# A nanobody against a Flavobacterium plasmid stabilization protein

A helical phenylalanine, lying within reach of two of the nanobody's binding loops, was the most distinctive residue of the site on this plasmid stabilization protein from Flavobacterium. All structures and outcomes here were computed, with the effect of each substitution inferred from a modelled interface rather than measured.

Target sequence: MGLKIYWTDSAKIEVKSIYVFFKRETSAVVAKKFIKEITDQVKLLIDQPYLGKVDQQLIGSSREFRHLIYGNYKIIYWLNIDNDQVEIWDVFDCRQEPLKIKRTK

Starting nanobody, 119 residues: QVQLVESGGGLVQAGGTLKLSCAASGSILSIGIMAWYRQAPGKQRELVASIIADVLKIYADSVKGRFTISKDNAENTLYLRMNSLKPEDTAVYYCKATTLYRGIAGNYWGQGTQVTVSS

The predicted pose of the binder on its target:
Amino acid sequence: MGLKIYWTDSAKIEVKSIYVFFKRETSAVVAKKFIKEITDQVKLLIDQPYLGKVDQQLIGSSREFRHLIYGNYKIIYWLNIDNDQVEIWDVFDCRQEPLKIKRTK
Amino acid sequence: QVQLVESGGGLVQAGGTLKLSCAASGSILSIGIMAWYRQAPGKQRELVASIIADVLKIYADSVKGRFTISKDNAENTLYLRMNSLKPEDTAVYYCKATTLYRGIAGNYWGQGTQVTVSS
């Protein structure tokens, strides 16, 4: 058994917000497909935990955050190796204002 | 505010090819969804294809394998390449952009371009 994916409460809220937006503006089918694509990117980290790059905007925090890119969205994660976890801390449209970055502190 | 201008429509024989363009201007960095819709006479406007978050492409079943949606981010232009056109594809084609900024969504439409496919 390898690493497990853990979603922070903040990351879950962001994913729900993304789902609600795409469901409203397209359809439930499209929104579910987009969320599945995001979660599939995250699942790659189980076998390839270093796939994402170190996030330069979060250098200096107590954790070494990494990110994946999927289209316009950034997925912020941290490798909690001591507990065999990959922790997902944020998912956001990286063209949005930097206020969303503050939630990962 | 986003402005959308379609071009590339016209008359084409069945089996032919057209490429539609939709040039976007204004507050384009907030665009999260771009799409092509069409409306045939006497019918409701229907989705043809969309690009979600510049990465996820969605097609109506009736056009899969024949139509290709793409976007040139340097020119802020959405394309629809239409191959193997059928008379049933005859419609006004509309470009749509959906923005999201600080939780507020906006929807913007072009004026449409006519595509006519003759037998």
């Amino acid at each position: 058994m390898g690493l497990k994916i853990y979603w922070t409460d903040s990351a879950k809220i962001e994913v729900k917000s993304i789902y609600v937006f795409f469901k409203r503006e397209t359809s439930a089918v499209v929104a579910k497909k987009f969320i599945k694509e995001i979660t599939d990117q995250v699942k790659l980290l189980i076998d390839q935990p270093y796939l994402g790059k170190v996030d330069q905007q979060l250098i200096g925090s107590s954790r070494e955050f990494r990110h994946l890119i999927y289209g316009n969205y950034k997925i912020i994660y941290w490798l909690n190796i001591d507990n065999d976890q990959v922790e997902i801390w944020d998912v956001f449209d990286c063209r949005q204002e930097p206020l969303k970055i503050k939630r990962t502190k | 505010q986003v402005q959308l201008v379609e071009s590339g429509g016209g008359l084409v024989q069945a089996g032919g090819t057209l490429k539609l363009s939709c040039a976007a201007s204004g507050s384009i960095l907030s665009i999260g969804i771009m799409a092509w819709y069409r409306q045939a006479p006497g019918k409701q406007r229907e989705l043809v294809a969309s690009i979600i978050a510049d990465v996820l492409k969605i097609y109506a079943d009736s056009v899969k394998g024949r139509f290709t949606i793409s976007k040139d981010n340097a020119e802020n232009t959405l394309y629809l390449r239409m191959n193997s056109l059928k008379p049933e594809d005859t419609a006004v084609y509309y470009c749509k952009a959906t923005t999201l900024y600080r939780g507020i969504a906006g929807n913007y439409w072009g004026q449409g371009t006519q595509v006519t496919v003759s037998s």

Numbering runs sequentially along each chain and follows no antibody scheme. That phenylalanine, target Phe21, belonged to a helical surface with Phe22, Glu25, Val30, Lys33 and Phe34. Nearby lay a turn from Tyr70 to Tyr73 and a polar stretch including Asp93, Arg95 and Gln96. Each candidate was built on the reference, the best design so far, and compared with it.

## The polar margins

The first candidate, L29I/K96M, was predicted to underperform the reference. In CDR1, Ile29 packed against target Arg95, which Leu29 had only grazed. In CDR3, Met96 gave up Lys96's faint contact with target Glu25, and the salt bridge from binder Arg102 to target Glu97 disappeared. Lost charge pairing may have outweighed the extra packing.

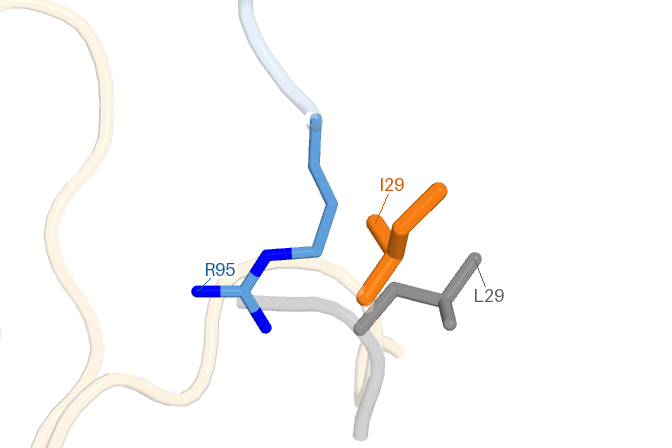
L29I beside target Arg95, with the old side chain in gray, the new one in orange and target residues in blue. Only one of the repeated predictions is pictured each time, with dashes for its possible hydrogen bonds; the discussion ignores those that don't recur across predictions.

D54N/A105D brought a large loss in predicted affinity. Binder Asp54 had rested on target Asn72, while Ala105 had skimmed Phe21, Arg24 and Glu25. The candidate could not be placed reliably. A new carboxylate near Glu25 may have been repelled, though either substitution could have been responsible.

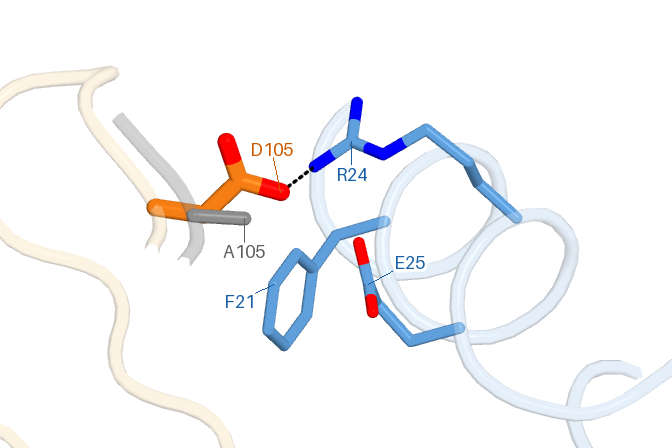
A105D with target Phe21, Arg24 and Glu25.

## CDR2, the helical face and the turn

With I31V/L56A, the binder was a far weaker predicted hit, and its position on the target became uncertain. Binder Ile31 had only brushed target Asn72 and Arg95, whereas Leu56 had packed against Lys33 and Phe34. Alanine cannot cover an aromatic ring and a lysine's hydrocarbon stem as leucine does, making L56A the likelier cause.

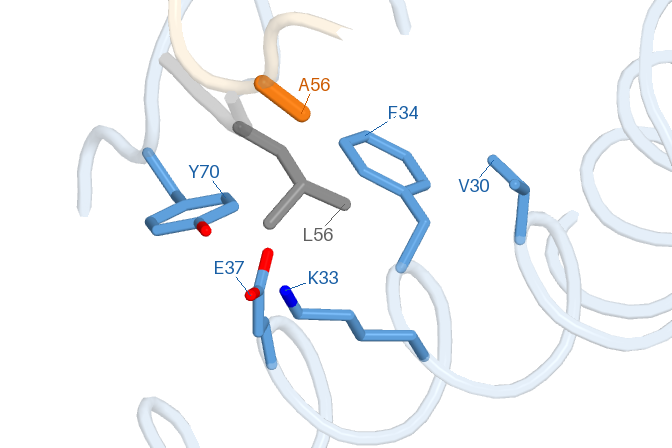
L56A with target Val30, Lys33, Phe34, Glu37 and Tyr70.

I52M fell far below the reference in the prediction. Binder Ile52 had sat among target Phe22, Val30 and Phe34, and methionine yielded no convincing complex. Both side chains are hydrophobic, so I suspect shape mattered: methionine is longer, unbranched and more flexible.

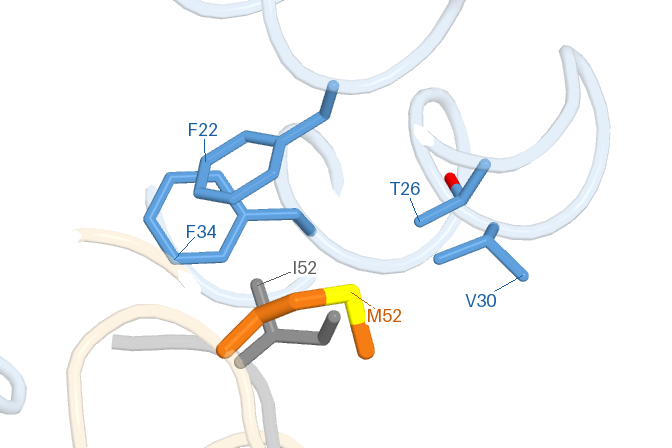
I52M among target Phe22, Thr26, Val30 and Phe34.

For I33P/L56S, computed affinity dropped steeply and no dependable binding mode emerged. Binder Ile33 had packed on target Phe21 and Phe22. Proline would shrink that cover and constrain CDR1, while serine at 56 would offer Lys33 and Phe34 little nonpolar surface. Either might have sufficed.

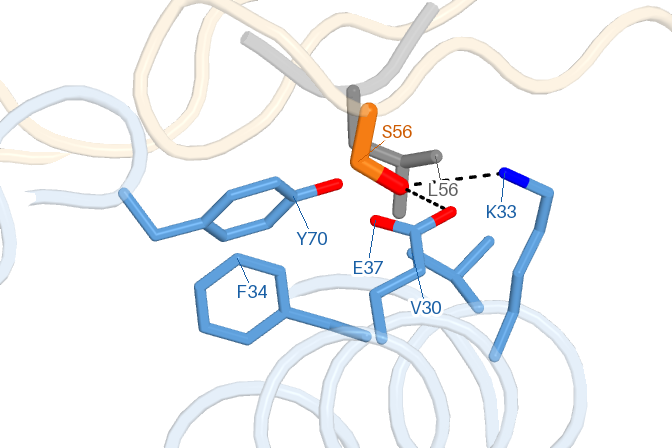
L56S with target Val30, Lys33, Phe34, Glu37 and Tyr70.

A53S gave a predicted hit comparable to the reference, which stayed in place. Binder Ala53 had packed on target Phe34 and Tyr73 and made a main-chain hydrogen bond with Asn72. Serine kept the packing and also bonded to the Asn72 backbone, so a hydroxyl apparently fitted. Elsewhere, binder Ala105 settled against Glu25, while Asp54's packing and Arg102's salt bridge were lost.

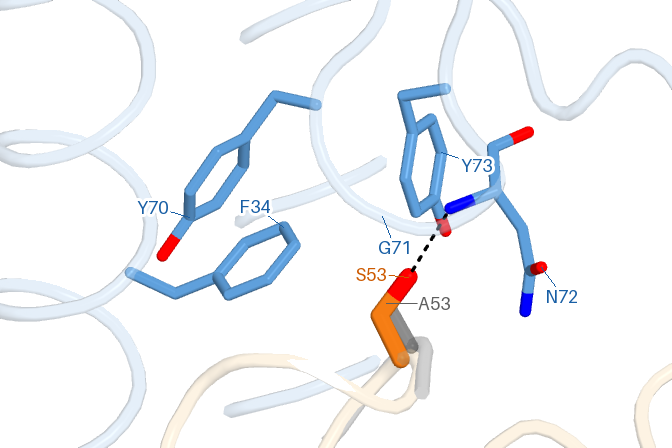
A53S beside target Phe34 and the Tyr70 to Tyr73 turn.

I58Y/Y101R was computed to underperform the reference. Binder Ile58 had contacted target Val30 and Lys33, but tyrosine retained only Val30, perhaps because a flat ring fitted that edge less well. Tyr101 had lightly touched target Gln96 and Glu97, and arginine grazed only Gln96, forming no salt bridge with the glutamate.

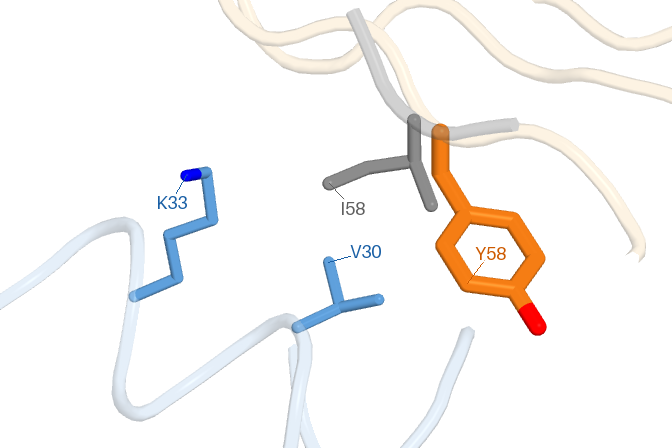
I58Y with target Val30 and Lys33.

## Around Phe21, Glu25 and Asn72

I33F/Y101H produced a loss in predicted affinity. Binder Phe33 kept isoleucine's contacts with target Phe21 and Phe22 and extended to Glu25 and Thr26. His101, however, made no lasting contact, and the Arg102 salt bridge went. Whichever substitution was to blame, wider contact at 33 did not secure a better design.

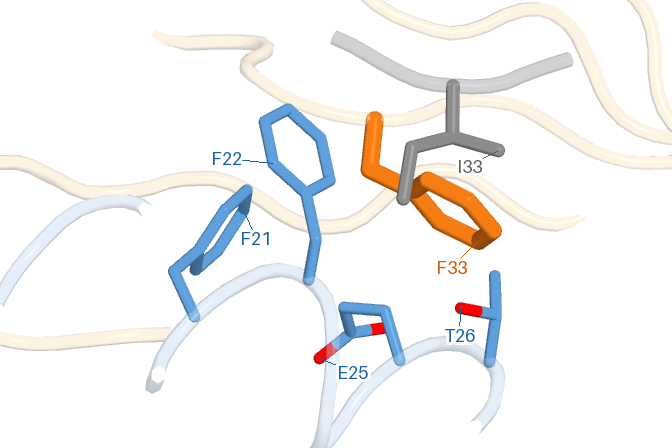
I33F against target Phe21, Phe22, Glu25 and Thr26.

A53D made a much weaker predicted hit, with no well-defined complex. Alanine and serine had both fitted against target Phe34 and Tyr73, next to the Asn72 backbone. Aspartate is larger and charged, and was probably too costly to bury there.

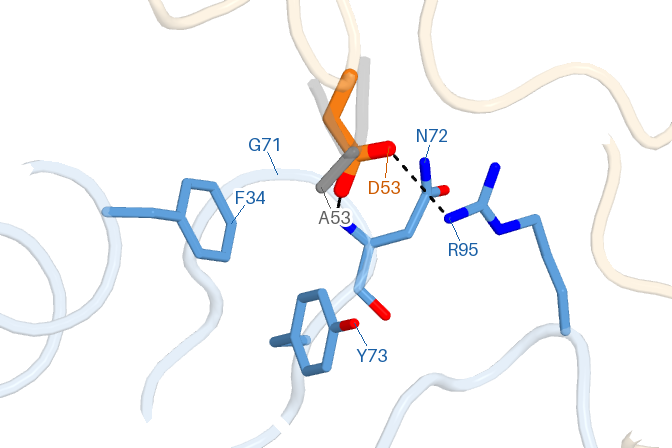
A53D with target Phe34, Gly71, Asn72, Tyr73 and Arg95.

A105V/N107L underperformed the reference by a wide margin in the model and could not be positioned with confidence. Leucine cannot supply the side-chain hydrogen bonding that presumably linked binder Asn107 to target Glu25. Valine at 105 may also have crowded Phe21, Arg24 and Glu25, which alanine had just touched.

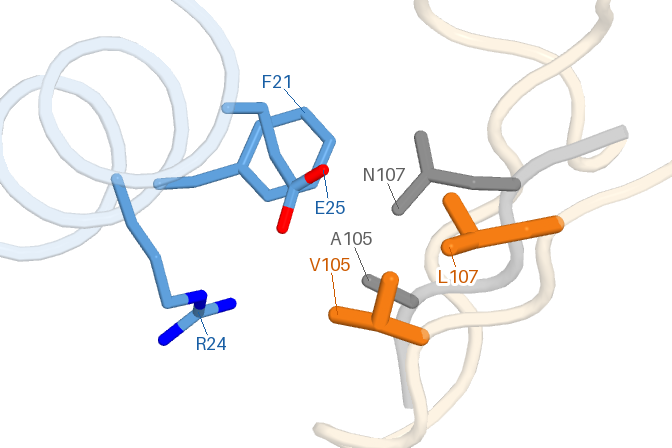
A105V/N107L with target Phe21, Arg24 and Glu25.

D54W left predicted affinity essentially unchanged and was not carried forward. Tryptophan lay against target Asn72 as aspartate had. Tolerance of so different a side chain suggested that binder position 54 had room to spare and did not need its charge.

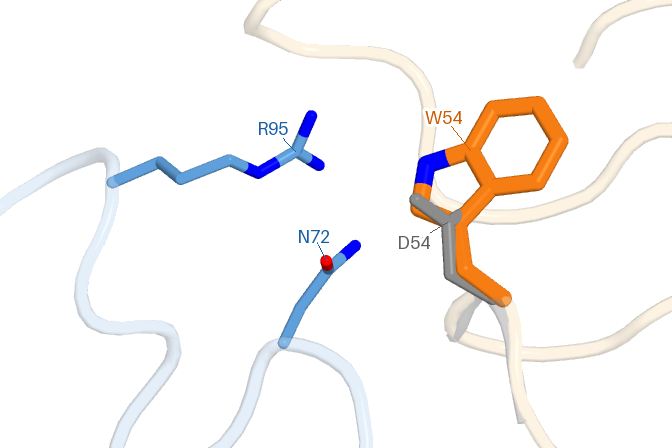
D54W near target Asn72 and Arg95.

The L56D binder was a far weaker hit by prediction and had no credible placement. This lone substitution removed leucine's packing on target Lys33 and Phe34, and the chance of pairing with the lysine evidently did not compensate. Alongside the alanine and serine candidates, it pointed to a need for hydrophobic bulk at 56.

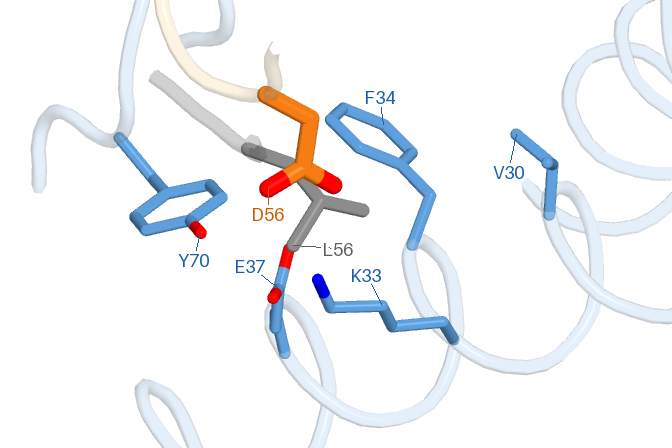
L56D with target Val30, Lys33, Phe34, Glu37 and Tyr70.

D54L/T98N was predicted to fall short of the reference. Binder Leu54 still packed on target Asn72. Thr98 had packed on Phe21 and Glu25, whereas Asn98 hydrogen-bonded to Glu25 and packed only there. Binder Asn107 lost its own bond to Glu25, and Ile52 lost contact with Phe34. One hydrogen bond thus seemed to replace another at the expense of aromatic packing.

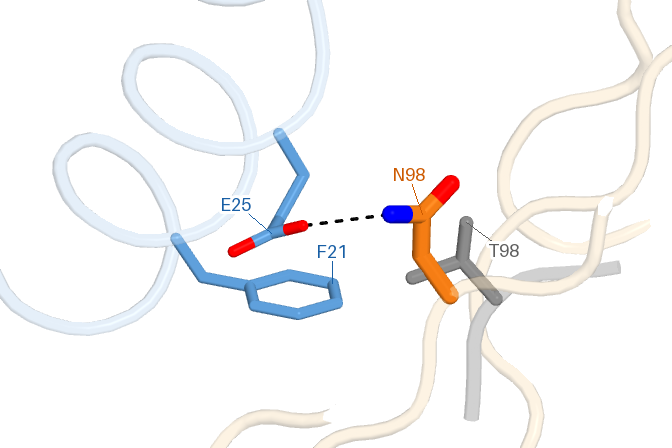
T98N with target Phe21 and Glu25.

## CDR1 and the Phe22, Val30 and Phe34 pocket

L29S/I52L brought a gain in predicted affinity and became the reference. Binder Ser29 made a backbone hydrogen bond to target Arg95, which leucine had merely brushed. Leu52 kept isoleucine's partners, Phe22, Val30 and Phe34, so any benefit there presumably came from a subtler fit. Binder Ile33 also reached Glu25, and the Arg102 salt bridge was lost, suggesting it was dispensable. Neither substitution was tried alone, so the credit belongs to the pair.

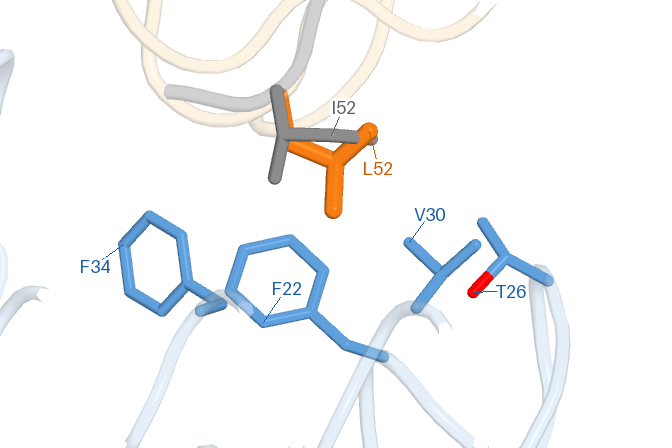
I52L among target Phe22, Thr26, Val30 and Phe34.

Adding G32K made a stronger predicted hit, and this candidate became the reference in turn. Binder Gly32 had made only glancing contact with target Phe22. Lysine packed on Phe21 and Asp93, formed a salt bridge with Asp93 and hydrogen-bonded to Gln96, although Ile33 no longer packed on Glu25. Its chemistry appeared well matched to this spot, with a hydrocarbon stem for the ring and a charged tip for the polar residues beyond.

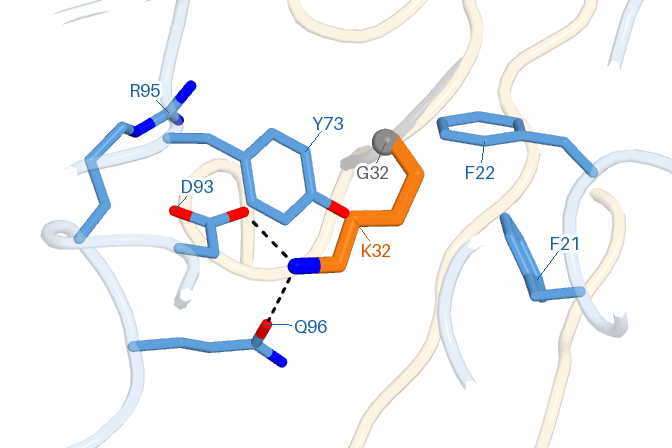
G32K with target Phe21, Phe22, Tyr73, Asp93, Arg95 and Gln96.

S29Q/L52W was computed to underperform the new reference badly, leaving no reliable complex. Binder Ser29 by then only grazed target Arg95 and Gln96, while Leu52 remained packed among Phe22, Val30 and Phe34. Tryptophan probably overfilled a pocket that had accepted isoleucine and leucine but not methionine, though a contribution from glutamine could not be excluded.

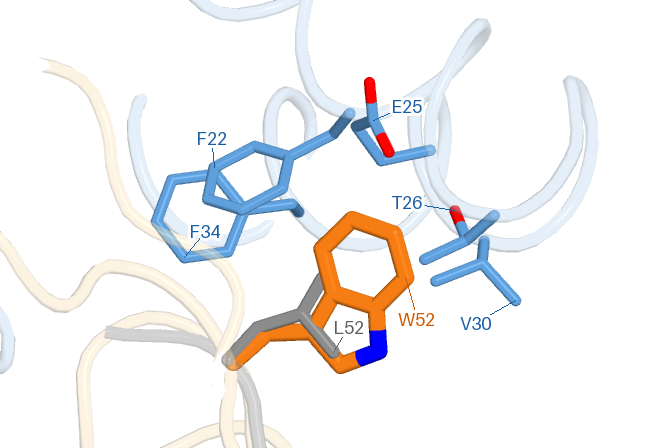
L52W laid onto the earlier design's pose, with target Phe22, Glu25, Thr26, Val30 and Phe34.

## The interface as a whole

The best design carried L29S/G32K/I52L. It was predicted to be far better than the starting nanobody, and its interface was modelled with confidence.

Final sequence: QVQLVESGGGLVQAGGTLKLSCAASGSISSIKIMAWYRQAPGKQRELVASILADVLKIYADSVKGRFTISKDNAENTLYLRMNSLKPEDTAVYYCKATTLYRGIAGNYWGQGTQVTVSS

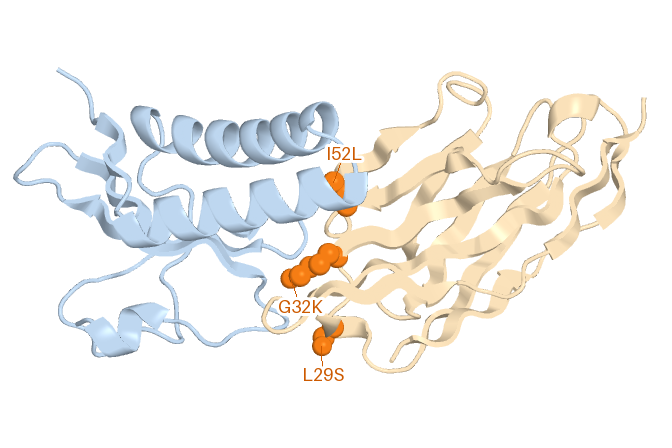
The final complex, with the target in pale blue, the binder in pale orange and the side chains that differ from the start as orange spheres.

The predictions favored a hydrophobic core of branched aliphatic side chains: binder Ile33 on target Phe21 and Phe22, Leu52 among Phe22, Val30 and Phe34, and Leu56 on Lys33 and Phe34. Position 53 suited a small neutral residue, alanine or serine, bonded to the Asn72 backbone. Binder Val55 covered target Tyr70 and Gly71, Ile58 covered Val30, and Thr98 and Leu100 packed on Phe21.

At the polar edge, they favored lysine at binder 32, reaching target Asp93 and Gln96, with backbone hydrogen bonds from binder Ile28 to Arg95 and from Leu100 to Gln96. Position 54 appeared permissive. Binder framework Lys71 lay near target Arg95, a possible repulsion that went untested.

The clearest things to avoid, according to the predictions, were methionine at 52 and aspartate at 53 or 56. Tryptophan at 52, small residues at 56, proline at 33 and the changes tried at 105 and 107 also looked unfavorable, though each was seen only alongside another substitution.